# Fitting a nanobody to a strand edge and a helix

How does a binder hold on to a surface where greasy side chains, charges and exposed backbone lie side by side? This site on a Bacillales antibiotic biosynthesis monooxygenase mixes all three across a strand, a helix and a loop. Each polar group a binder covers gives up water and needs something in return.

Target sequence: MFVQMKYFIVLAGSSYKVIERFVRKQNEGPSSMEQQQGFLSRELYVKKVDVNKEEVVVLIYWASEAQWQNYNDCLPVNDRLQVEQAELEKLDYIFECSYTNYRVKGGV

Starting nanobody: EVQLVESGGGLVQAGDSLRLSCTASGRTIDDLVVAWFRQAPGKEREFVSVIFWPGGVTDYADSVRGRFSISADSAKNTVYLQMNSLKPEDTAVYYCAVLYYDELFGIRRPRDYKHWGQGTQVTVSS

Predicted starting complex, target first:
């Protein structure tokens, strides 16, 4: 099992904008990520940091690192950068998200 | 100090619909994360649905997606769970809860919710 972490700092009251990216709406089918072979699940965590800032952590679970890598290798570098920039502009960012990749022994 | 009261449970047949209500008192909850959990006999509480009241963003457990719908009414300080196409496996006590995320809390984790209602029984006969 491979666990990817995404980390966001946003303006107070804006965590829902990040959450919206990572949940499936009632009338939507699975996202392109959710349809990838080896995608297992996603967990969402929130915190009010102070009166001005909120935190969102997204944990993404893959059956293996290779299956996560296959997903990331399928997107052109420029398309990945353009998507990330457009998503960041919509989120009222104070601080950029940090990605951390973990290998999990035995489980999560 | 918030108090939560669930209502709307009952005995229904498979295929029926029910609407649960969770009304808060003592504090407005229209800036919080509100969730429904359920507990079948002999099982642990499981996540059903959540709403981020700001922005109206919702999420659902896969077992209820497409059948259940969560919504909120700020004027009544109330969150609803519309349950359609009910199945016997939906039989449980349904609880609403609010998340005060002053620490890093998982939105689907029952242990991270600090304030709970007493629950309302839903029984679905075949």
């Amino acid at each position: 099992m491979f666990v990817q972490m995404k980390y966001f700092i946003v303006l107070a009251g804006s965590s829902y904008k990040v959450i919206e990216r990572f949940v499936r709406k009632q009338n939507e089918g699975p996202s392109s990520m959710e349809q990838q072979q080896g995608f297992l699940s996603r967990e969402l965590y929130v915190k009010k940091v102070d009166v001005n800032k909120e935190e969102v952590v997204v944990l993404i679970y893959w059956a293996s690192e290779a299956q996560w890598q296959n997903y990331n290798d399928c997107l052109p570098v420029n398309d990945r950068l353009q998507v990330e920039q457009a998503e960041l502009e919509k989120l009222d960012y104070i601080f950029e998200c940090s990605y951390t990749n973990y290998r999990v022994k035995g489980g999560v | 100090e918030v108090q939560l009261v669930e209502s709307g449970g009952g005995l229904v047949q498979a295929g029926d619909s029910l609407r649960l209500s969770c009304t808060a008192s003592g504090r407005t909850i229209d800036d919080l994360v509100v969730a429904w959990f359920r507990q079948a006999p002999g099982k642990e509480r499981e996540f059903v649905s959540v709403i981020f009241w700001p922005g109206g963003v919702t999420d659902y457990a896969d077992s209820v997606r497409g059948r259940f719908s969560i919504s909120a009414d700020s004027a009544k300080n109330t969150v609803y769970l519309q349950m359609n196409s009910l199945k016997p496996e939906d039989t449980a006590v349904y609880y609403c809860a609010v998340l005060y995320y002053d620490e890093l809390f998982g939105i689907r984790r029952p242990r991270d919710y600090k304030h709970w209602g007493q629950g309302t029984q839903v029984t679905v006969s075949s």

Residues are numbered sequentially along each chain, not by an antibody scheme. All structures and binding outcomes here are computed rather than measured.

The nanobody's CDR3 loop pairs with the target strand from Leu44 to Lys48, its CDR2 covers the helix around target Tyr16, and its framework meets target Arg24 and Gln26. Each design makes one replacement in the current lead, initially the starting nanobody.

## CDR3 at the strand, CDR2 at the helix

With G106I, predicted binding deteriorates sharply versus the current lead. Binder Gly106 only grazes target Leu44 and Tyr45, but both its neighbours hydrogen-bond to the target's backbone. The isoleucine design yields no reliable pose. Perhaps this stretch needs the backbone freedom of glycine, or lacks room for a side chain.

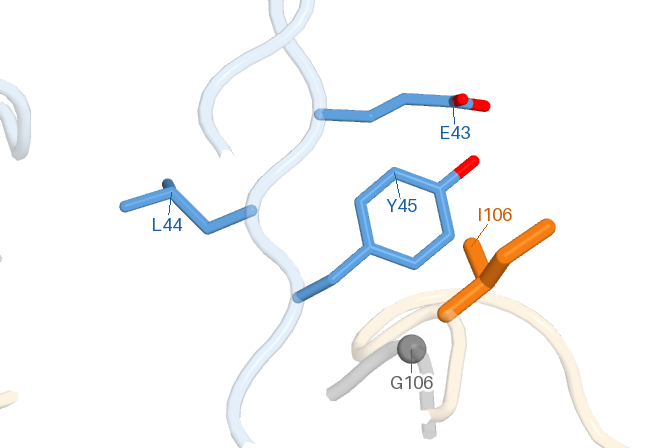
G106I beside target Glu43, Leu44 and Tyr45, with the old side chain gray, the new one orange and target residues blue. Only one of the repeated predictions is pictured each time, with dashes for its possible hydrogen bonds; the text follows the consensus of the predictions, so the two can differ.

The G55Y variant is predicted to leave the nanobody less able to bind. Gly55 in CDR2 brushes target Tyr16, where another ring could in principle stack. No dependable complex emerges, so any cause is a guess, though the loop may need glycine to turn.

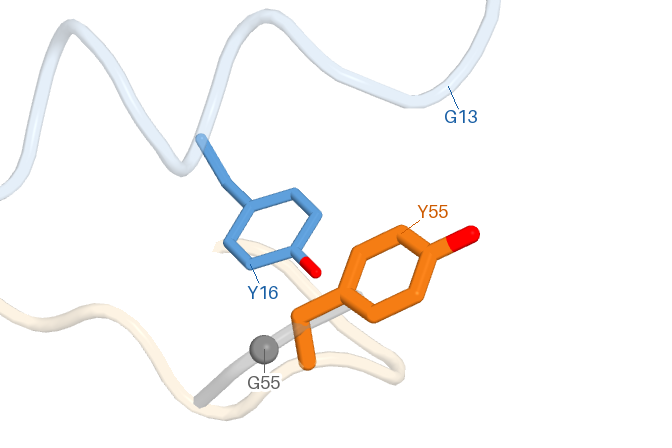
G55Y with target Gly13 and Tyr16.

Once T58Y is made, the binder is expected to grip more loosely than the current lead. Its Thr58 has only a glancing contact with target Val23. The tyrosine design cannot be placed with confidence, and such a faint original contact does not explain the loss.

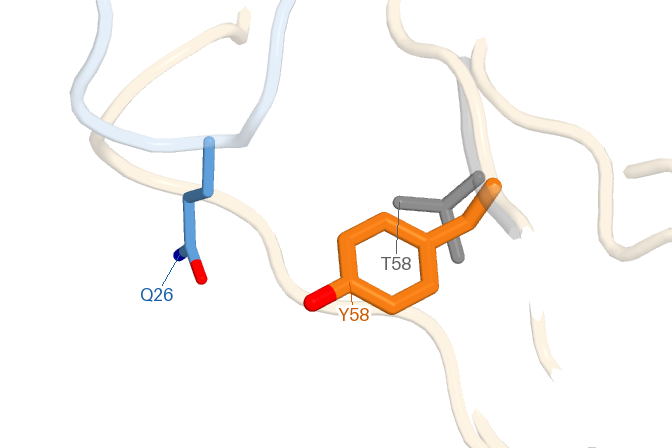
T58Y with target Gln26.

F52N is likely detrimental to binding, according to the prediction. Binder Phe52 rests on target Tyr16, Ile19 and Val46, bridging helix and strand. The variant's pose is unresolved, but a small polar amide is plausibly a poor cover for this greasy patch.

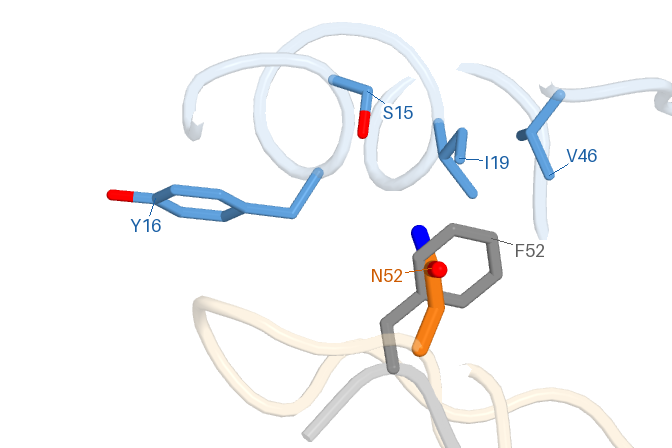
F52N among target Ser15, Tyr16, Ile19 and Val46.

D59K is modelled as a much worse binder. The nanobody's Asp59 lies against target Val23, and the lysine version finds no convincing way to dock. Losing the carboxylate near target Arg24 might matter, although Asp59 forms no salt bridge with it.

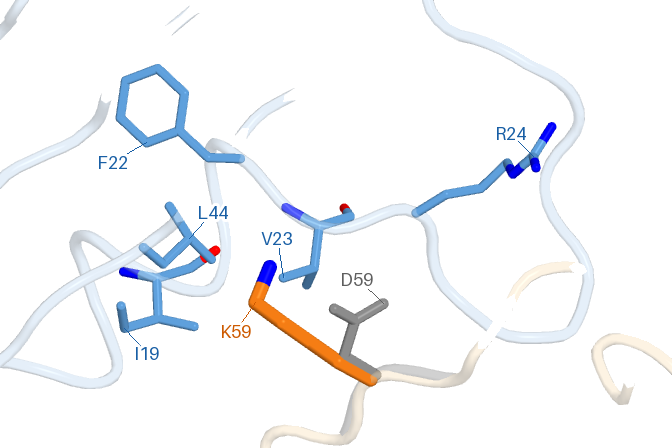
D59K, laid onto the earlier design's pose, with target Ile19, Phe22, Val23, Arg24 and Leu44.

## Side chains along both loops

With G106K, computed binding falls far below that of the current lead. Lysine is flexible and could conceivably reach target Glu43, yet the light touch of binder Gly106 on the strand gives way to an uncertain pose. Greasy and charged replacements fare alike, suggesting that the glycine itself matters.

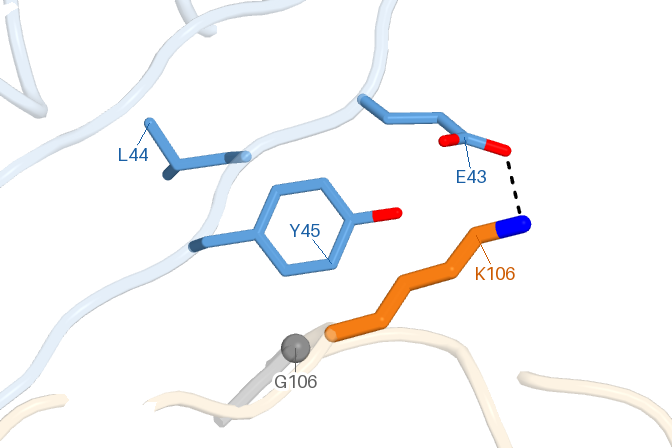
G106K with target Glu43, Leu44 and Tyr45.

The L104Q variant is predicted to bind less well. Binder Leu104 nestles among target Tyr45, Val46, Lys47 and Val57, a surface rich in carbon, since even lysine has a hydrocarbon stem. Glutamine gives no trustworthy complex, possibly because its amide would shed water there without finding a partner.

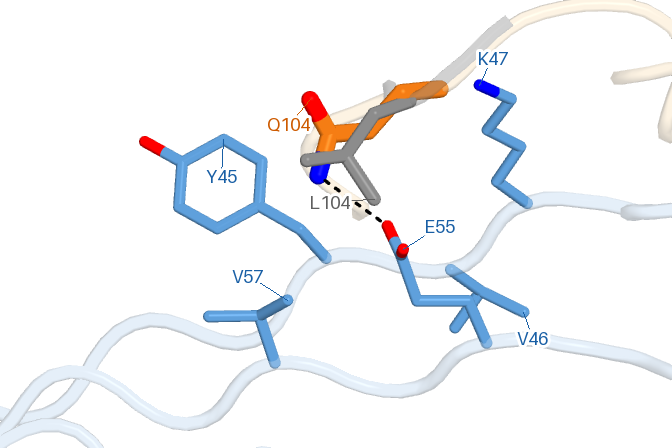
L104Q with target Tyr45, Val46, Lys47, Glu55 and Val57.

V57A is expected to loosen the nanobody's grip. Its Val57 sits on Tyr16 and Glu20 of the target helix. The alanine design has no settled pose, but a lone methyl group presumably covers too little of that surface.

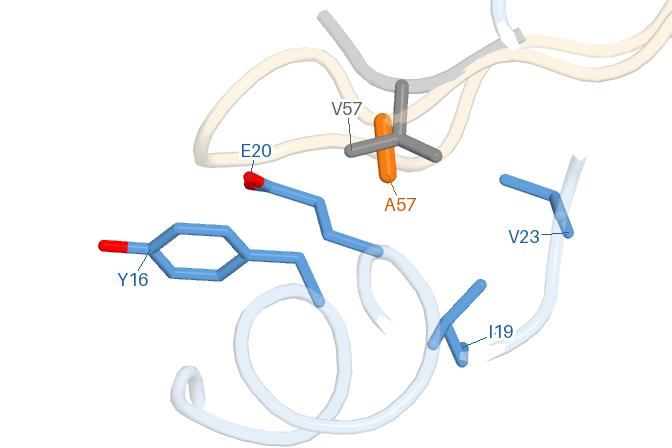
V57A facing target Tyr16, Ile19, Glu20 and Val23.

P54L is likely beneficial for binding in the model. Binder Pro54 hardly reaches target Tyr16, whereas leucine packs against it. The longer hydrocarbon side chain probably buries more of the tyrosine, and releasing proline's backbone constraint may also help. This design becomes the current lead.

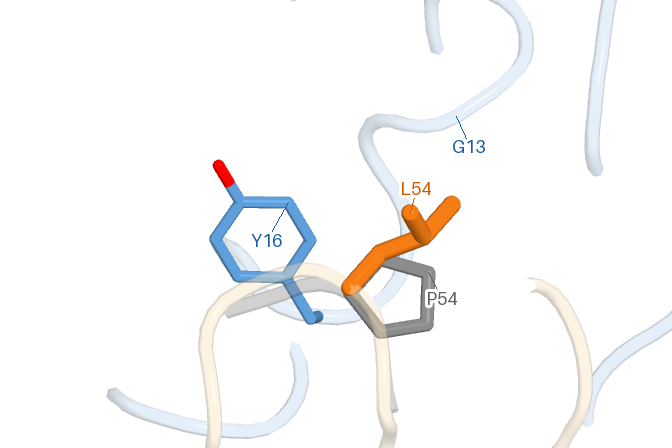
P54L with target Gly13 and Tyr16.

## Along the strand from Glu43 to Lys48

G106Y, added to the Leu54 lead, is predicted to make a worse binder. Where glycine skims the strand, tyrosine lies against target Glu43 and Tyr45, and binder Leu54 picks up target Gly13. However, binder Arg109 loses its contact with Tyr45, so the new ring may be displacing an existing partner.

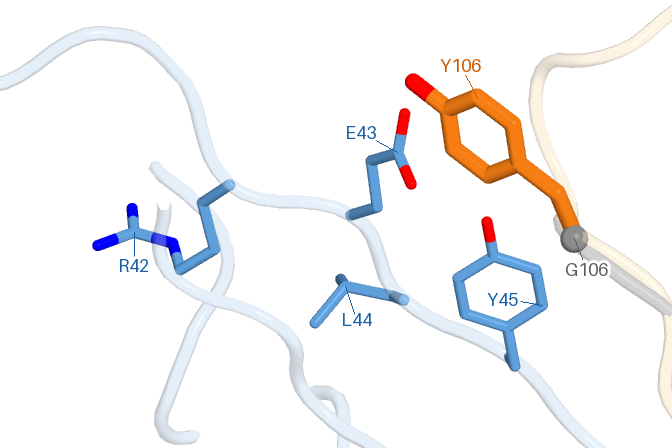
G106Y with target Arg42, Glu43, Leu44 and Tyr45.

With Y101M, predicted binding improves over the current lead. Binder Tyr101 contacts target Val46, Lys47 and Lys48, and forms a backbone hydrogen bond with Lys48. Methionine keeps all of this and also reaches target Glu54. Its flexible chain may follow the lysine stems better than a rigid ring can. Met101 joins Leu54 in the lead.

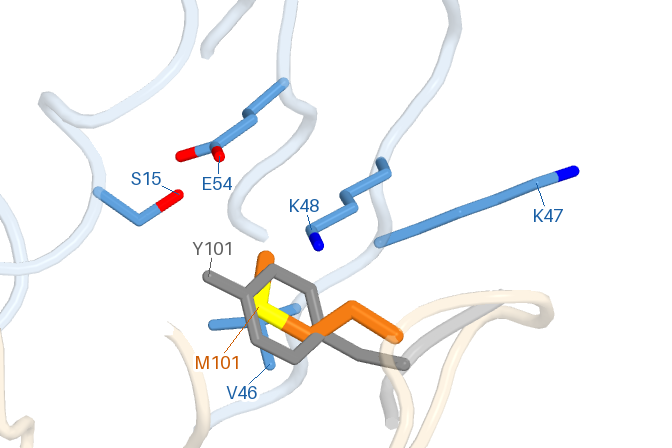
Y101M with target Ser15, Val46, Lys47, Lys48 and Glu54.

The G106Y variant of this updated lead is predicted to be far less able to bind. Tyrosine again trades glycine's faint contacts for packing on target Glu43 and Tyr45. This time binder Arg109 gives up both its packing and a hydrogen bond to Tyr45, which may account for the steeper loss.

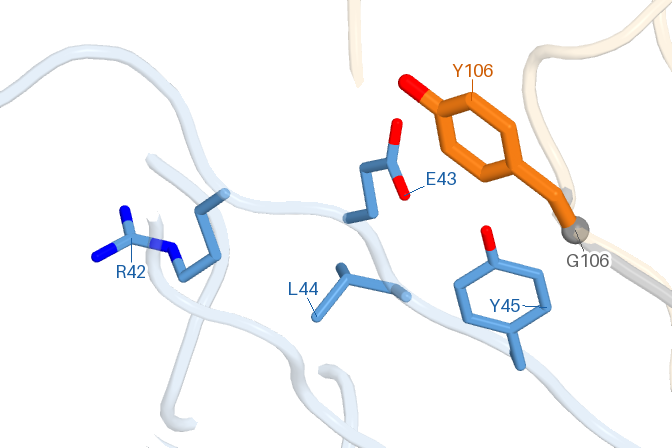
G106Y in the Met101 background, with target Arg42, Glu43, Leu44 and Tyr45.

Once I107L is made, the modelled grip is much looser than the current lead's. Like binder Ile107, leucine touches target Leu44 and Val46 and hydrogen-bonds to the Leu44 backbone. It even adds target Ile19, while binder Leu54 gains target Gly13. These contacts do not explain the drop. One possibility is that isoleucine, branched next to the backbone, better supports an extended strand.

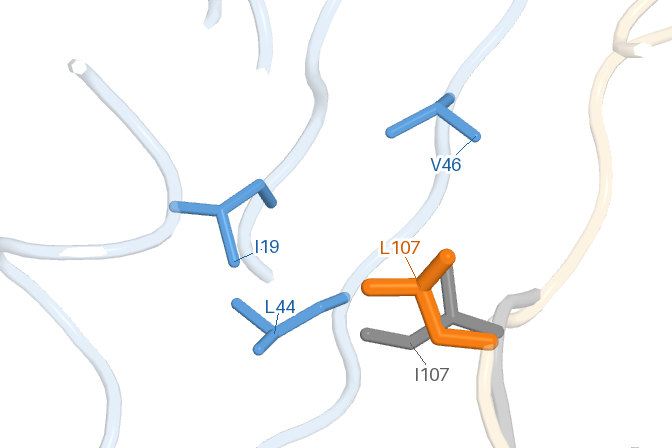
I107L among target Ile19, Leu44 and Val46.

G106S is computed to be detrimental to binding. Serine packs on target Tyr45, which glycine only brushes. Binder Arg109 again leaves that ring, now forming a salt bridge with target Glu43. Even a small side chain seems to disturb the loop, and the new ion pair evidently does not compensate.

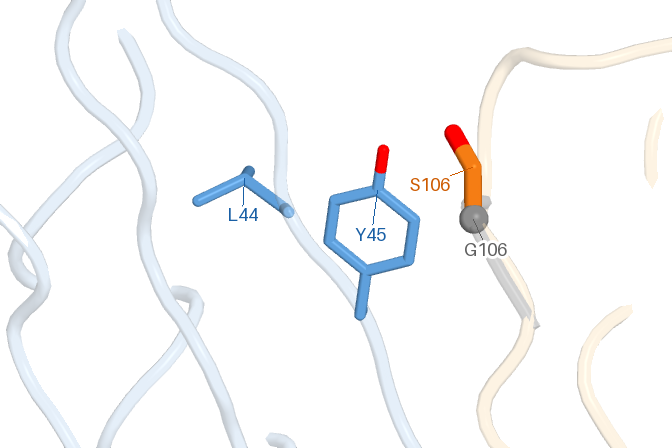
G106S with target Leu44 and Tyr45.

## Around Val23, Tyr16 and Val46

D59S comes out as a much worse binder in the prediction. Binder Asp59 leans on target Val23, while the serine design has no credible pose. Serine brings neither lysine's bulk nor its positive charge, so the common factor appears to be losing aspartate, whether for its charge or its support of the nanobody's own structure.

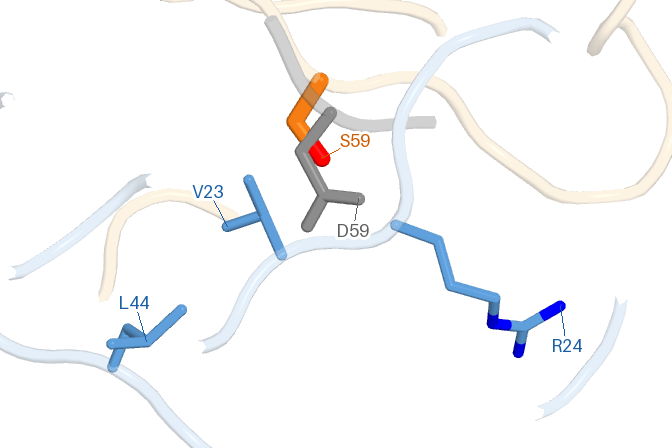
D59S with target Val23, Arg24 and Leu44.

With L54W, predicted binding declines from the current lead. Tryptophan keeps the contact that binder Leu54 makes with target Tyr16 and adds a hydrogen bond to the backbone of target Gly13. The contacts alone offer no reason for a loss, though the large, rigid indole may fit less comfortably than leucine.

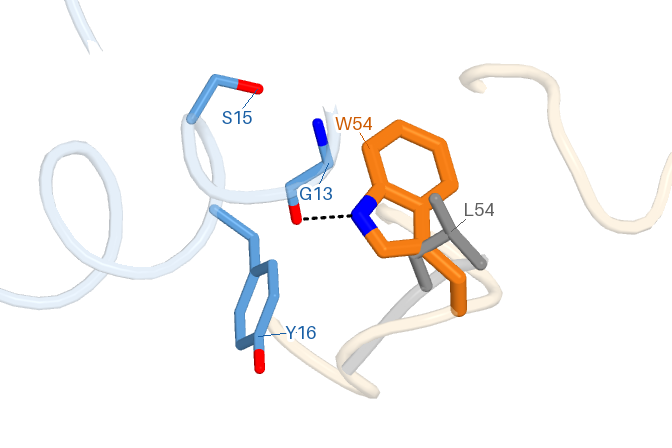
L54W with target Gly13, Ser15 and Tyr16.

The F105A variant is predicted to leave the nanobody better able to bind. Binder Phe105 engages the target through a backbone hydrogen bond with Val46, which alanine preserves. The ring thus seems dispensable, and removing it may let the loop settle, even though binder Leu104 loses contact with target Glu55 and Val57. Ala105 is carried forward.

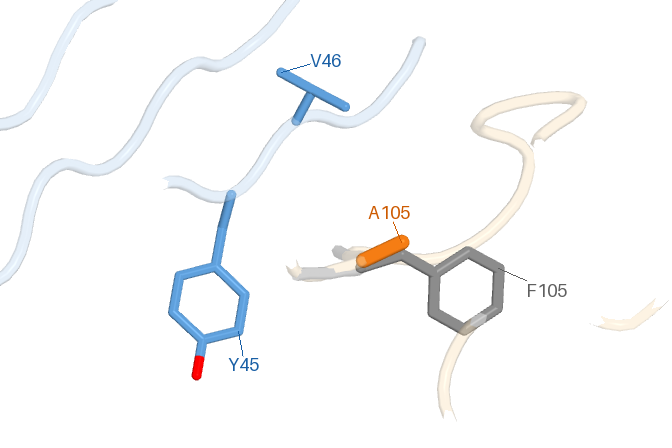
F105A with target Tyr45 and Val46.

Once G55M is made, the binder is expected to hold on far more loosely than the current lead. Methionine packs on target Tyr16, which binder Gly55 merely grazes, but neighbouring Leu54 loses its own contact with that ring. Together with G55Y, this suggests that a bulky side chain here upsets the arrangement of CDR2.

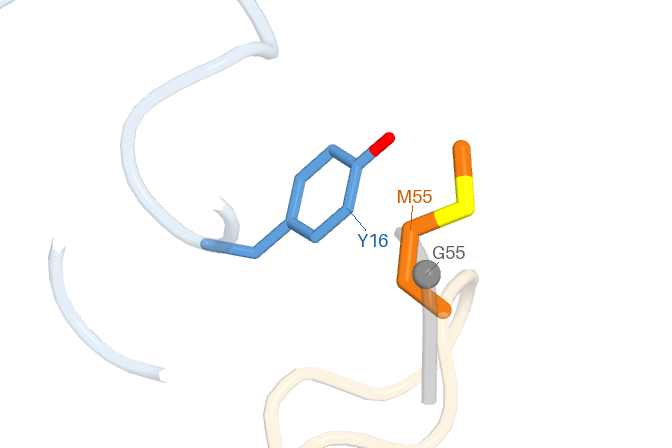
G55M with target Tyr16.

## The whole interface

The best design overall combines P54L, Y101M and F105A. It has a confidently modelled interface and is predicted to bind far better than the starting nanobody.

Final nanobody: EVQLVESGGGLVQAGDSLRLSCTASGRTIDDLVVAWFRQAPGKEREFVSVIFWLGGVTDYADSVRGRFSISADSAKNTVYLQMNSLKPEDTAVYYCAVLYMDELAGIRRPRDYKHWGQGTQVTVSS

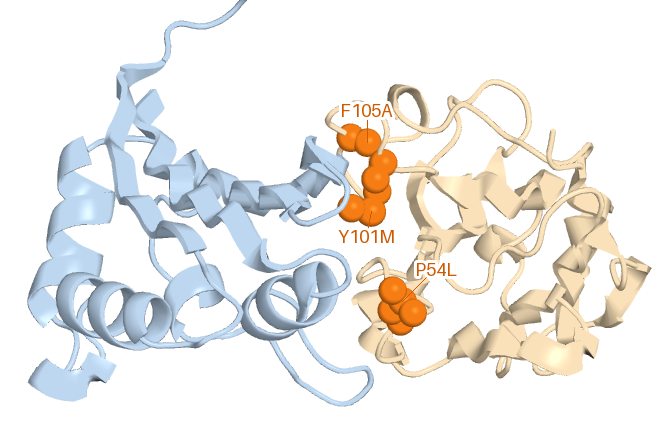
The final complex, with the target pale blue, the binder pale orange and side chains that differ from the start as orange spheres.

Along the target strand, the predictions favor backbone pairing, with binder Met101, Ala105 and Ile107 bonded to target Lys48, Val46 and Leu44 respectively. They prefer flexible methionine at 101, nonpolar leucine at 104, small alanine at 105 and isoleucine at 107. Glycine at 106 beats every alternative tried, perhaps partly by leaving binder Arg109 on target Tyr45. Nearby, binder Arg108 hydrogen-bonds to the backbone of target Arg42.

On the helix, the predictions favor hydrophobic cover for target Tyr16 from binder Phe52, Leu54 and Val57, with Gly55, Thr58 and Asp59 retained. The framework adds a salt bridge from Asp62 to target Arg24, and further contacts from Tyr60, Arg65 and Phe68 around target Arg24 and Gln26, though none of these positions is varied here.

What the predictions disfavor is polar amides at binder positions 52 and 104, trimming Val57, oversized rings at 54 and 58, and replacing Gly55, Asp59, Gly106 or Ile107. Extra contacts alone are a poor guide on this target, especially when they come at the expense of a neighbour's.